# Reading a nanobody interface with a phage head-tail adaptor

The surface covered by this nanobody (VHH) consisted mostly of strands of its target, a putative SPP1-family phage head-tail adaptor from Bacillota.

Target sequence: MYNEIIKLRKIDRTYDEVGEPIETSTEIEVYAKILSIGQQEFYMAHTAGLKPELKFEIADYLDYQNESEIEHEGKIYRVLKTYRKSSKALEITVYGGVDLATS

Starting binder: QVQLVESGGGPVEAGGSLRLSCAASGRIFLIRNMAWFRQAPGKEREFLSVLDWFDGEPSIADSVKGRFTMSRDPAKITVYLQMNGLKPEDTAVYYCAARMIGPVATRPRRIRFADWGQGTQVTVSS

Predicted structure:
Amino acid sequence: MYNEIIKLRKIDRTYDEVGEPIETSTEIEVYAKILSIGQQEFYMAHTAGLKPELKFEIADYLDYQNESEIEHEGKIYRVLKTYRKSSKALEITVYGGVDLATS
Amino acid sequence: QVQLVESGGGPVEAGGSLRLSCAASGRIFLIRNMAWFRQAPGKEREFLSVLDWFDGEPSIADSVKGRFTMSRDPAKITVYLQMNGLKPEDTAVYYCAARMIGPVATRPRRIRFADWGQGTQVTVSS
């Protein structure tokens, strides 16, 4: 059941009139499933001091436009990889889980 | 947080080249961007280049475009600044900086880098 809400975040970089870099983001909300993380995958991340990884599945791969970050339940994750699971579905593996409140 | 250590600075004659390195350690998997800045005596800190860690695509400030390039070693958490055609006005302390993943506004905002190295001195003699 695709009952989780995730935000796919695309971050673009431009430059102001004095040459300093600036960022903007665009976001779309999509429904997703949370998938299991493999035991080996989990141990590797944990022993390196990383936050646990998540896997999401979205029903339509066309909703994904190479966004680099995902927000879920107040946390921001880095996209590691994607995998086309079927003719339509896409798996997205992420890690990080940085709280929005602790910027 | 990440710790950043610059190296590769030193004296060089005008027209010469140097390659600076910046090694990152700590929470390195959460880096969004890494950047190079410099600060010459009596001047404000100047942006030089930024590289997005996810896709590794660098951008170079117009003031040094064509002379400086930024790159990353995918096998190490290290970024480089290759400086060619050095001039006396390039004399400065060069800094590496990192920004972690986190909130980004939907309207344009300057990037604020949270983690900085101690800097490495580059001195270009005429």
């Amino acid at each position: 059941m695709y009952n989780e809400i995730i935000k796919l975040r695309k971050i673009d970089r431009t430059y102001d009139e004095v040459g300093e870099p600036i960022e903007t983001s665009t976001e779309i909300e999509v429904y997703a499933k949370i998938l299991s993380i493999g035991q080996q995958e989990f141990y590797m991340a944990h022993t390196a001091g990383l936050k646990p990884e998540l896997k999401f599945e979205i029903a339509d791969y066309l909703d994904y436009q190479n966004e680099s970050e995902i927000e879920h339940e107040g946390k921001i994750y880095r996209v590691l990889k994607t995998y086309r699971k079927s003719s339509k579905a896409l798996e997205i593996t992420v890690y990080g889980g940085v709280d929005l409140a602790t910027s | 947080q990440v710790q950043l250590v610059e190296s590769g600075g030193g004296p060089v004659e005008a027209g010469g080249s140097l390659r600076l390195s910046c090694a990152a350690s700590g929470r390195i998997f959460l880096i969004r961007n890494m950047a190079w800045f410099r600060q010459a005596p009596g001047k404000e800190r100047e942006f030089l280049s930024v590289l997005d860690w996810f896709d590794g695509e660098p951008s170079i400030a117009d003031s040094v475009k064509g002379r400086f390039t930024m790159s990353r070693d995918p096998a190490k958490i290290t970024v480089y600044l290759q400086m060619n055609g050095l001039k006396p006005e390039d004399t400065a302390v060069y800094y590496c900086a990192a920004r972690m993943i986190g909130p980004v506004a939907t309207r344009p905002r300057r990037i604020r880098f949270a983690d900085w190295g101690q800097g490495t001195q580059v001195t270009v003699s005429s």

Numbering is sequential along each chain, without an antibody scheme. The binder's CDR3 ran along target Pro21 to Ser25 and reached Ile76. CDR2 lay near target Arg13 and Tyr15, and CDR1 near Glu69, Arg78 and Tyr95.

All structures and changes in binding were computed predictions, unconfirmed by measurement. Each round was compared with the parent sequence, the best design up to that point. Substituted residues belong to the binder, and their contact partners to the target.

## Round 1: D52Y/I101P/T106G

Asp52 in CDR2 formed a salt bridge with Arg13. In CDR3, Ile101 rested on Glu69, Ile76 to Arg78 and Val98, while Thr106 grazed Thr24 and Ser25. The combination was predicted to be neutral. Tyr52 packed against Arg13 and hydrogen-bonded to Glu23, Pro101 kept only Glu69 and Ile76, and Gly106 paired with the Ser25 backbone. Gains and losses may have cancelled.

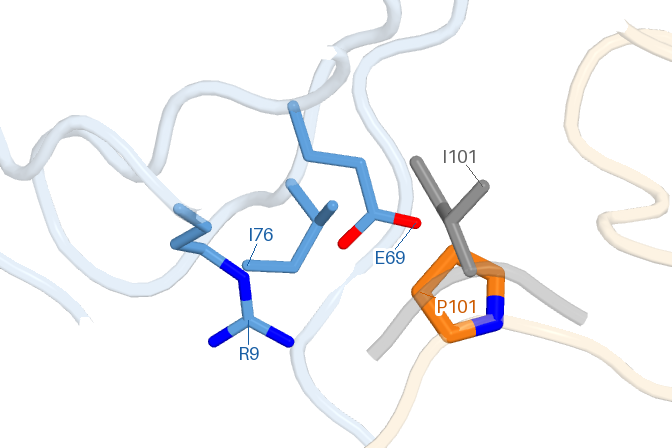
I101P near target Arg9, Glu69 and Ile76, with the old binder laid onto the new pose (old side chain gray, new orange, target residues blue). Here and below, any dashes link polar atoms that lie close in one sampled model; only those that persist from model to model count as bonds in the text.

## Round 2: R32Y

Arg32 in CDR1 touched Ile11 and formed salt bridges with Glu23 and Glu69. Tyrosine was expected to leave affinity unchanged. It packed on Ile11 and Arg78 and hydrogen-bonded to Ser68 and Arg78, apparently compensating for the lost charge pairing.

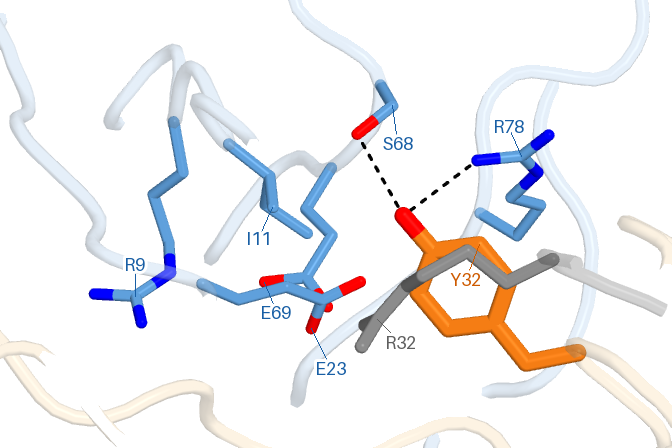
R32Y with target Glu23, Ser68, Glu69 and Arg78.

## Round 3: R109Y

Arg109 in CDR3 made a backbone-to-backbone hydrogen bond with Glu23. The substitution was predicted to be neutral. Tyr109 kept that bond and added further contact with Glu23, suggesting that the backbone mattered most here.

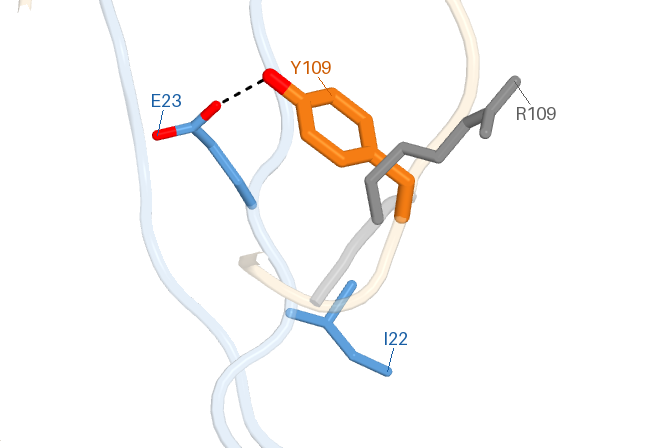
R109Y beside target Ile22 and Glu23.

## Round 4: G102W

Gly102 in CDR3 made only glancing contact with Arg9, Glu69 and Ile76. Tryptophan brought a large predicted loss, and the complex could not be modelled reliably. The bulky indole probably lacked room.

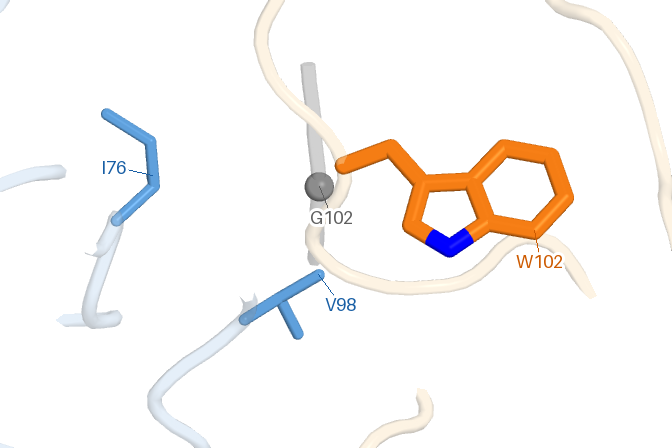
G102W near target Ile76 and Val98.

## Round 5: L30D/S59L/R109Y

Leu30 in CDR1 lay against Tyr95, Gly96 and Val98. Ser59 in CDR2 hydrogen-bonded to Arg13 and Tyr15, and Arg109 to the Glu23 backbone. The set was expected to reduce affinity. Asp30 had no stable partner, and Leu59 traded hydrogen bonds for packing on Arg13 to Tyr15. Tyr109 behaved as it had alone, so the other substitutions were the likelier cause.

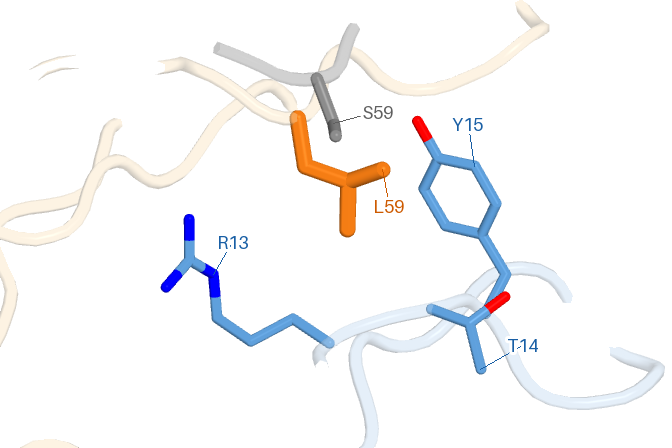
S59L against target Arg13, Thr14 and Tyr15.

## Round 6: W53Q/V104E/R107Y

Trp53 in CDR2 brushed Arg78. In CDR3, Val104 packed on Ile11 and Glu23 to Ser25, while Arg107 skimmed Glu23 and Thr24. The trio was predicted to be strongly deleterious, leaving no dependable binding geometry. Glu104 may have been repelled by target Glu23, though its effect was not isolated.

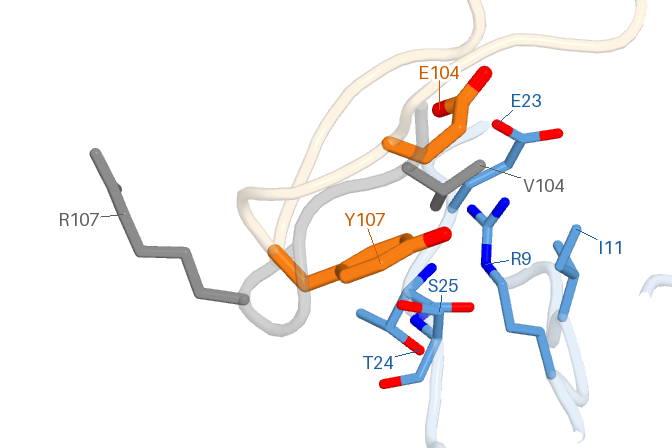
V104E/R107Y laid onto the parent's pose, near target Ile11, Glu23, Thr24 and Ser25.

## Round 7: F54L

Phe54 in CDR2 sat against Ser68 and Val79. Leucine gave a predicted gain, and this variant became the parent sequence. Leu54 packed instead on Arg78 and Leu80, where a smaller aliphatic group may have fitted better. CDR1 contacts also shifted, with binder Phe29 and Leu30 leaving target Tyr95.

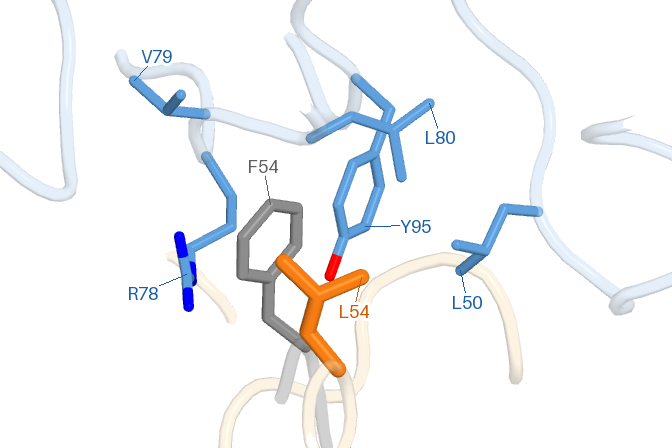
F54L near target Arg78, Val79 and Leu80, with the old binder laid onto the new pose.

## Round 8: G102Q

Gly102 now lightly touched Glu69 and Ile76. No change in affinity was predicted. Gln102 engaged them just as faintly, so a flexible side chain seemed to fit where rigid tryptophan had not.

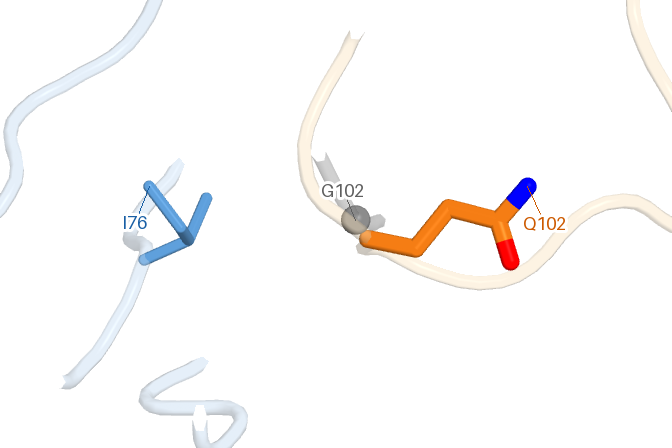
G102Q beside target Ile76.

## Round 9: L54W

Leu54 rested on Arg78 and Leu80. Tryptophan was predicted to be deleterious. It retained Arg78 but lost Leu80. With both phenylalanine and tryptophan trailing leucine, the site appeared to prefer a compact hydrophobic residue to an aromatic ring.

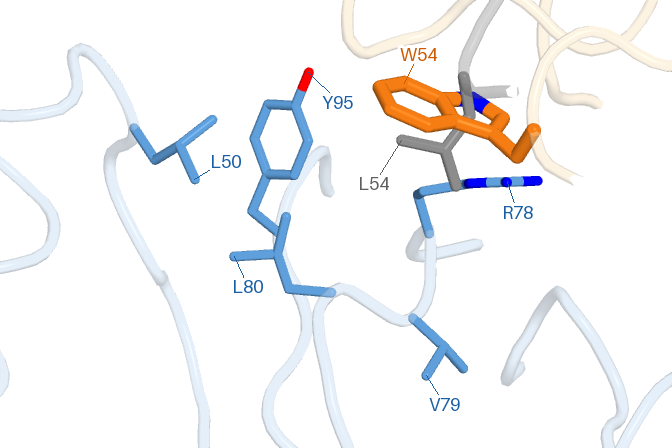
L54W near target Arg78, Val79 and Leu80.

## Round 10: R32Y

In this parent, Arg32 hydrogen-bonded to Ser68, paired with Glu69 and lay against the like-charged Arg78. The substitution was again predicted to be neutral. Tyr32 kept the Ser68 bond and packed on Ile11 and Arg78. Relief of repulsion may have offset the lost salt bridge.

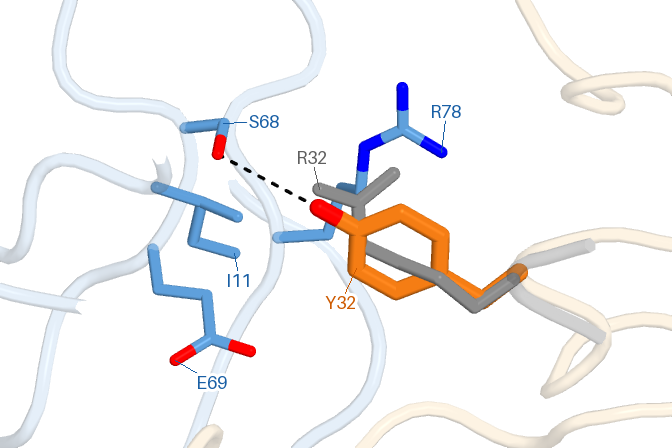
R32Y with target Ile11, Ser68, Glu69 and Arg78.

## Round 11: R107E

Arg107 was only marginally in contact with Glu23 and Thr24. Reversing its charge was expected to have little effect on affinity. Glu107 stayed equally peripheral, probably facing solvent.

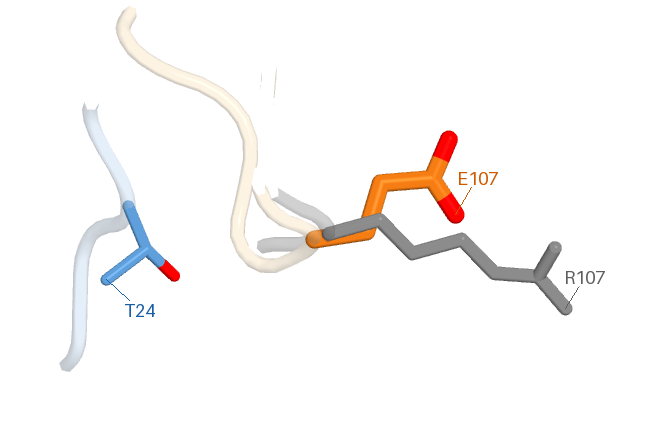
R107E near target Thr24.

## Round 12: R32Y/N33D/A105R

Arg32 contacted Ser68, Glu69 and Arg78, and its CDR1 neighbor Asn33 grazed Arg13. Ala105 in CDR3 hydrogen-bonded through its backbone to Ser25. A large loss was predicted, with no credible model of the complex. R32Y alone had been tolerated, pointing to N33D, A105R or their combination with it.

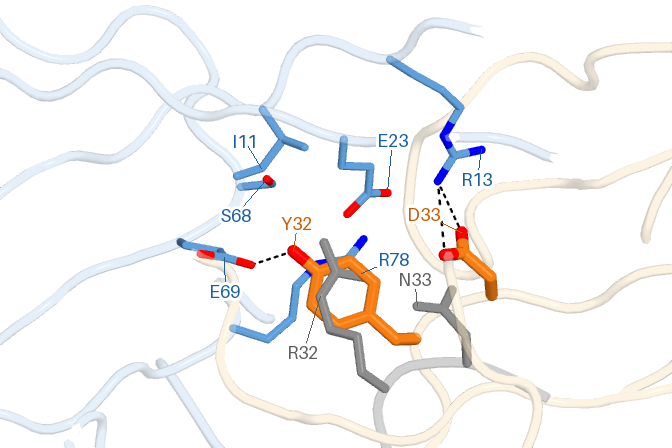
R32Y/N33D near target Arg13, Glu23, Glu69 and Arg78.

## Round 13: N33D/I101P/G102Q

Asn33 sat at the edge of Arg13, Ile101 packed on Ile76, Arg78, Tyr95 and Val98, and Gly102 skimmed Glu69 and Ile76. The set was expected to enhance affinity and became the parent sequence. Asp33 formed a salt bridge with Arg13, Pro101 retained Ile76 and Val98, and the Gln102 backbone hydrogen-bonded to Arg9. Binder Arg32 also reached the target Gly96 backbone. Charge pairing and a stiffer CDR3 could both have helped, but no substitution could be credited alone.

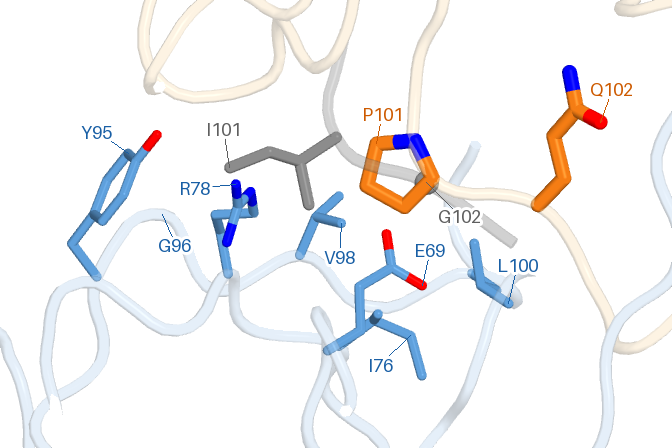
I101P/G102Q near target Ile76, Arg78, Val98 and Leu100.

## Round 14: S59L/V104H/I111H

Ser59 touched Tyr15, Val104 touched Glu27, and Ile111 in CDR3 packed on Pro21 and Glu23. These substitutions were expected to reduce affinity sharply, and no convincing pose emerged. Polar rings may have been poor replacements for the branched hydrophobic residues, although S59L had also appeared in an earlier predicted loss.

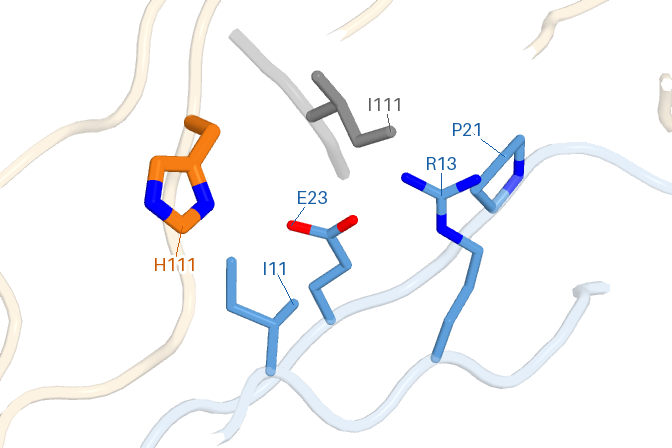
I111H laid onto the parent's pose, near target Arg13, Pro21 and Glu23.

## Round 15: R32Y

Arg32 now paired with Glu69, packed on Arg78 and hydrogen-bonded to the backbones of Ile76 and Gly96. This time tyrosine produced a large predicted loss. It packed on Glu69 and Arg78 and bonded to the Arg78 backbone, but did not reproduce arginine's polar network. Binder Asp55 also lost its salt bridge with target Arg78. The earlier tolerance apparently depended on the surrounding interface.

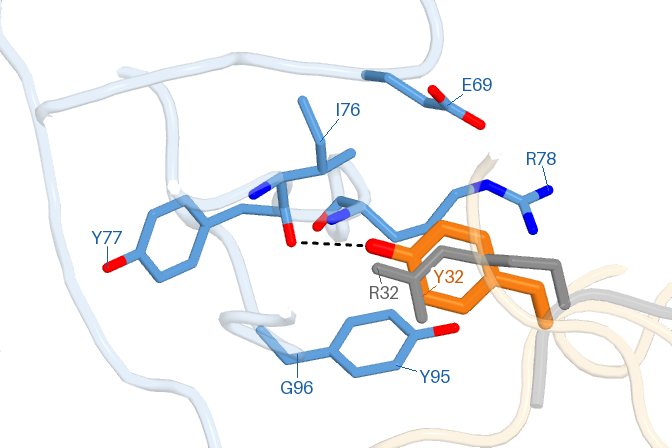
R32Y with target Glu69, Ile76, Arg78 and Gly96.

## Round 16: R110K

Arg110 in CDR3 formed salt bridges with Asp16 and Glu20 and packed on Glu20 and Ile22. Lysine was predicted to be neutral. It lost Asp16 but kept the rest, suggesting that a long cationic side chain was sufficient.

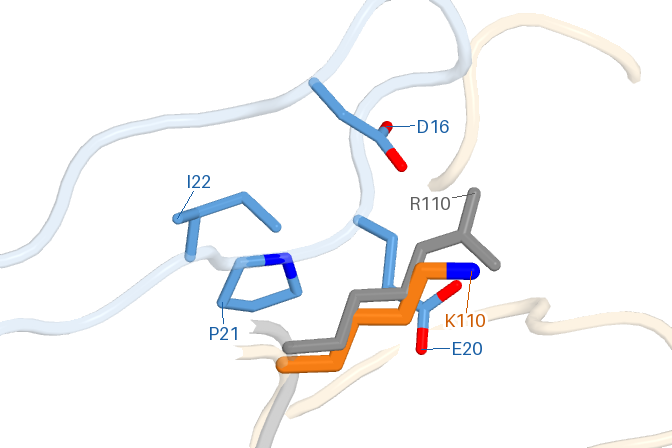
R110K near target Asp16, Glu20 and Ile22.

## Round 17: I111D

Ile111 lay against Pro21 and Glu23. Aspartate was predicted to be severely deleterious, and the binder could not be placed with confidence. It probably sacrificed hydrophobic packing on the proline while bringing negative charge close to the glutamate.

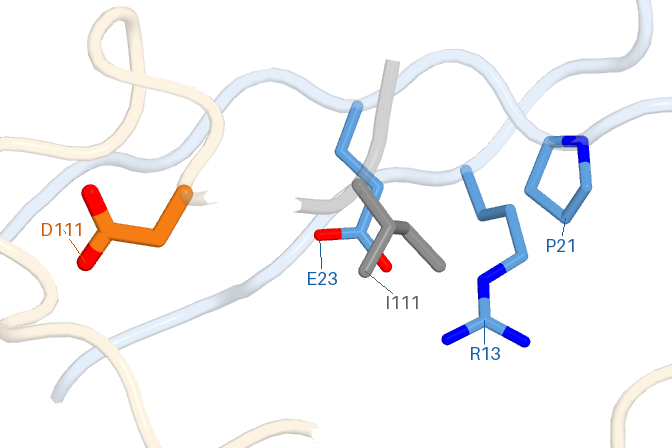
I111D laid onto the parent's pose, near target Arg13, Pro21 and Glu23.

## Round 18: R32F

Arg32 linked Glu69, Arg78 and the Ile76 and Gly96 backbones. Phenylalanine was expected to reduce affinity, though less than tyrosine had. It packed on Glu69 and Arg78 without polar bonds, supporting the inference that this parent relied on the guanidinium group. The contacts did not explain why tyrosine fared worse.

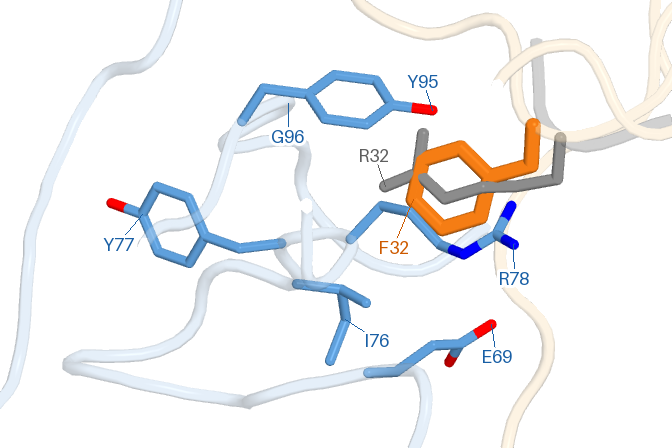
R32F with target Glu69, Ile76, Arg78 and Gly96.

## Round 19: F29E

Phe29 in CDR1 packed on Gly96. Glutamate was predicted to be beneficial and was retained. It touched the same residue and gained no new partner, so the contacts left the improvement unexplained.

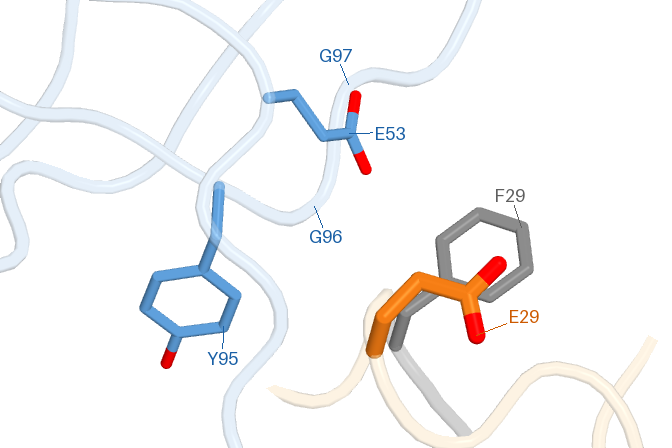
F29E near target Glu53, Tyr95, Gly96 and Gly97.

## The best design and what the target favors

The best design carried F29E/N33D/F54L/I101P/G102Q. Its interface was modelled with confidence and represented a large predicted gain over the start.

Final binder: QVQLVESGGGPVEAGGSLRLSCAASGRIELIRDMAWFRQAPGKEREFLSVLDWLDGEPSIADSVKGRFTMSRDPAKITVYLQMNGLKPEDTAVYYCAARMPQPVATRPRRIRFADWGQGTQVTVSS

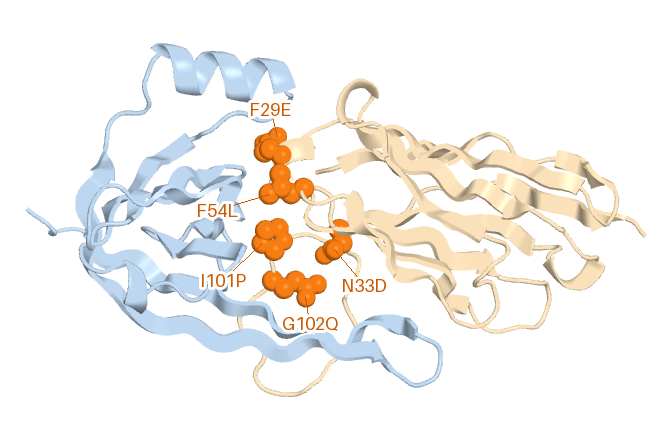
The final complex, with the target pale blue, the binder pale orange and side chains differing from the start as orange spheres.

The predictions favored a CDR3 that ran along the target strand, with the backbones of binder Ala105 and Arg109 bonded to target Ser25 and Glu23. Binder position 111 suited a hydrophobic residue against target Pro21, and position 110 accepted arginine or lysine beside target Glu20.

Elsewhere, the models favored compact leucine at binder position 54 against target Arg78 and Leu80. In the final setting they preferred arginine at 32, facing target Glu69 and nearby backbone, and glutamate over phenylalanine at 29. Binder Asp33, paired with target Arg13, was favored as a set with Pro101 and Gln102. Binder positions 107 and 109 tolerated the single substitutions tried.

The predictions argued against tryptophan at binder positions 54 and 102, aspartate at 111, and aromatic residues at 32 once its polar network had formed. L30D, S59L, A105R and polar replacements of binder Val104 also warranted caution, although they appeared only in combinations.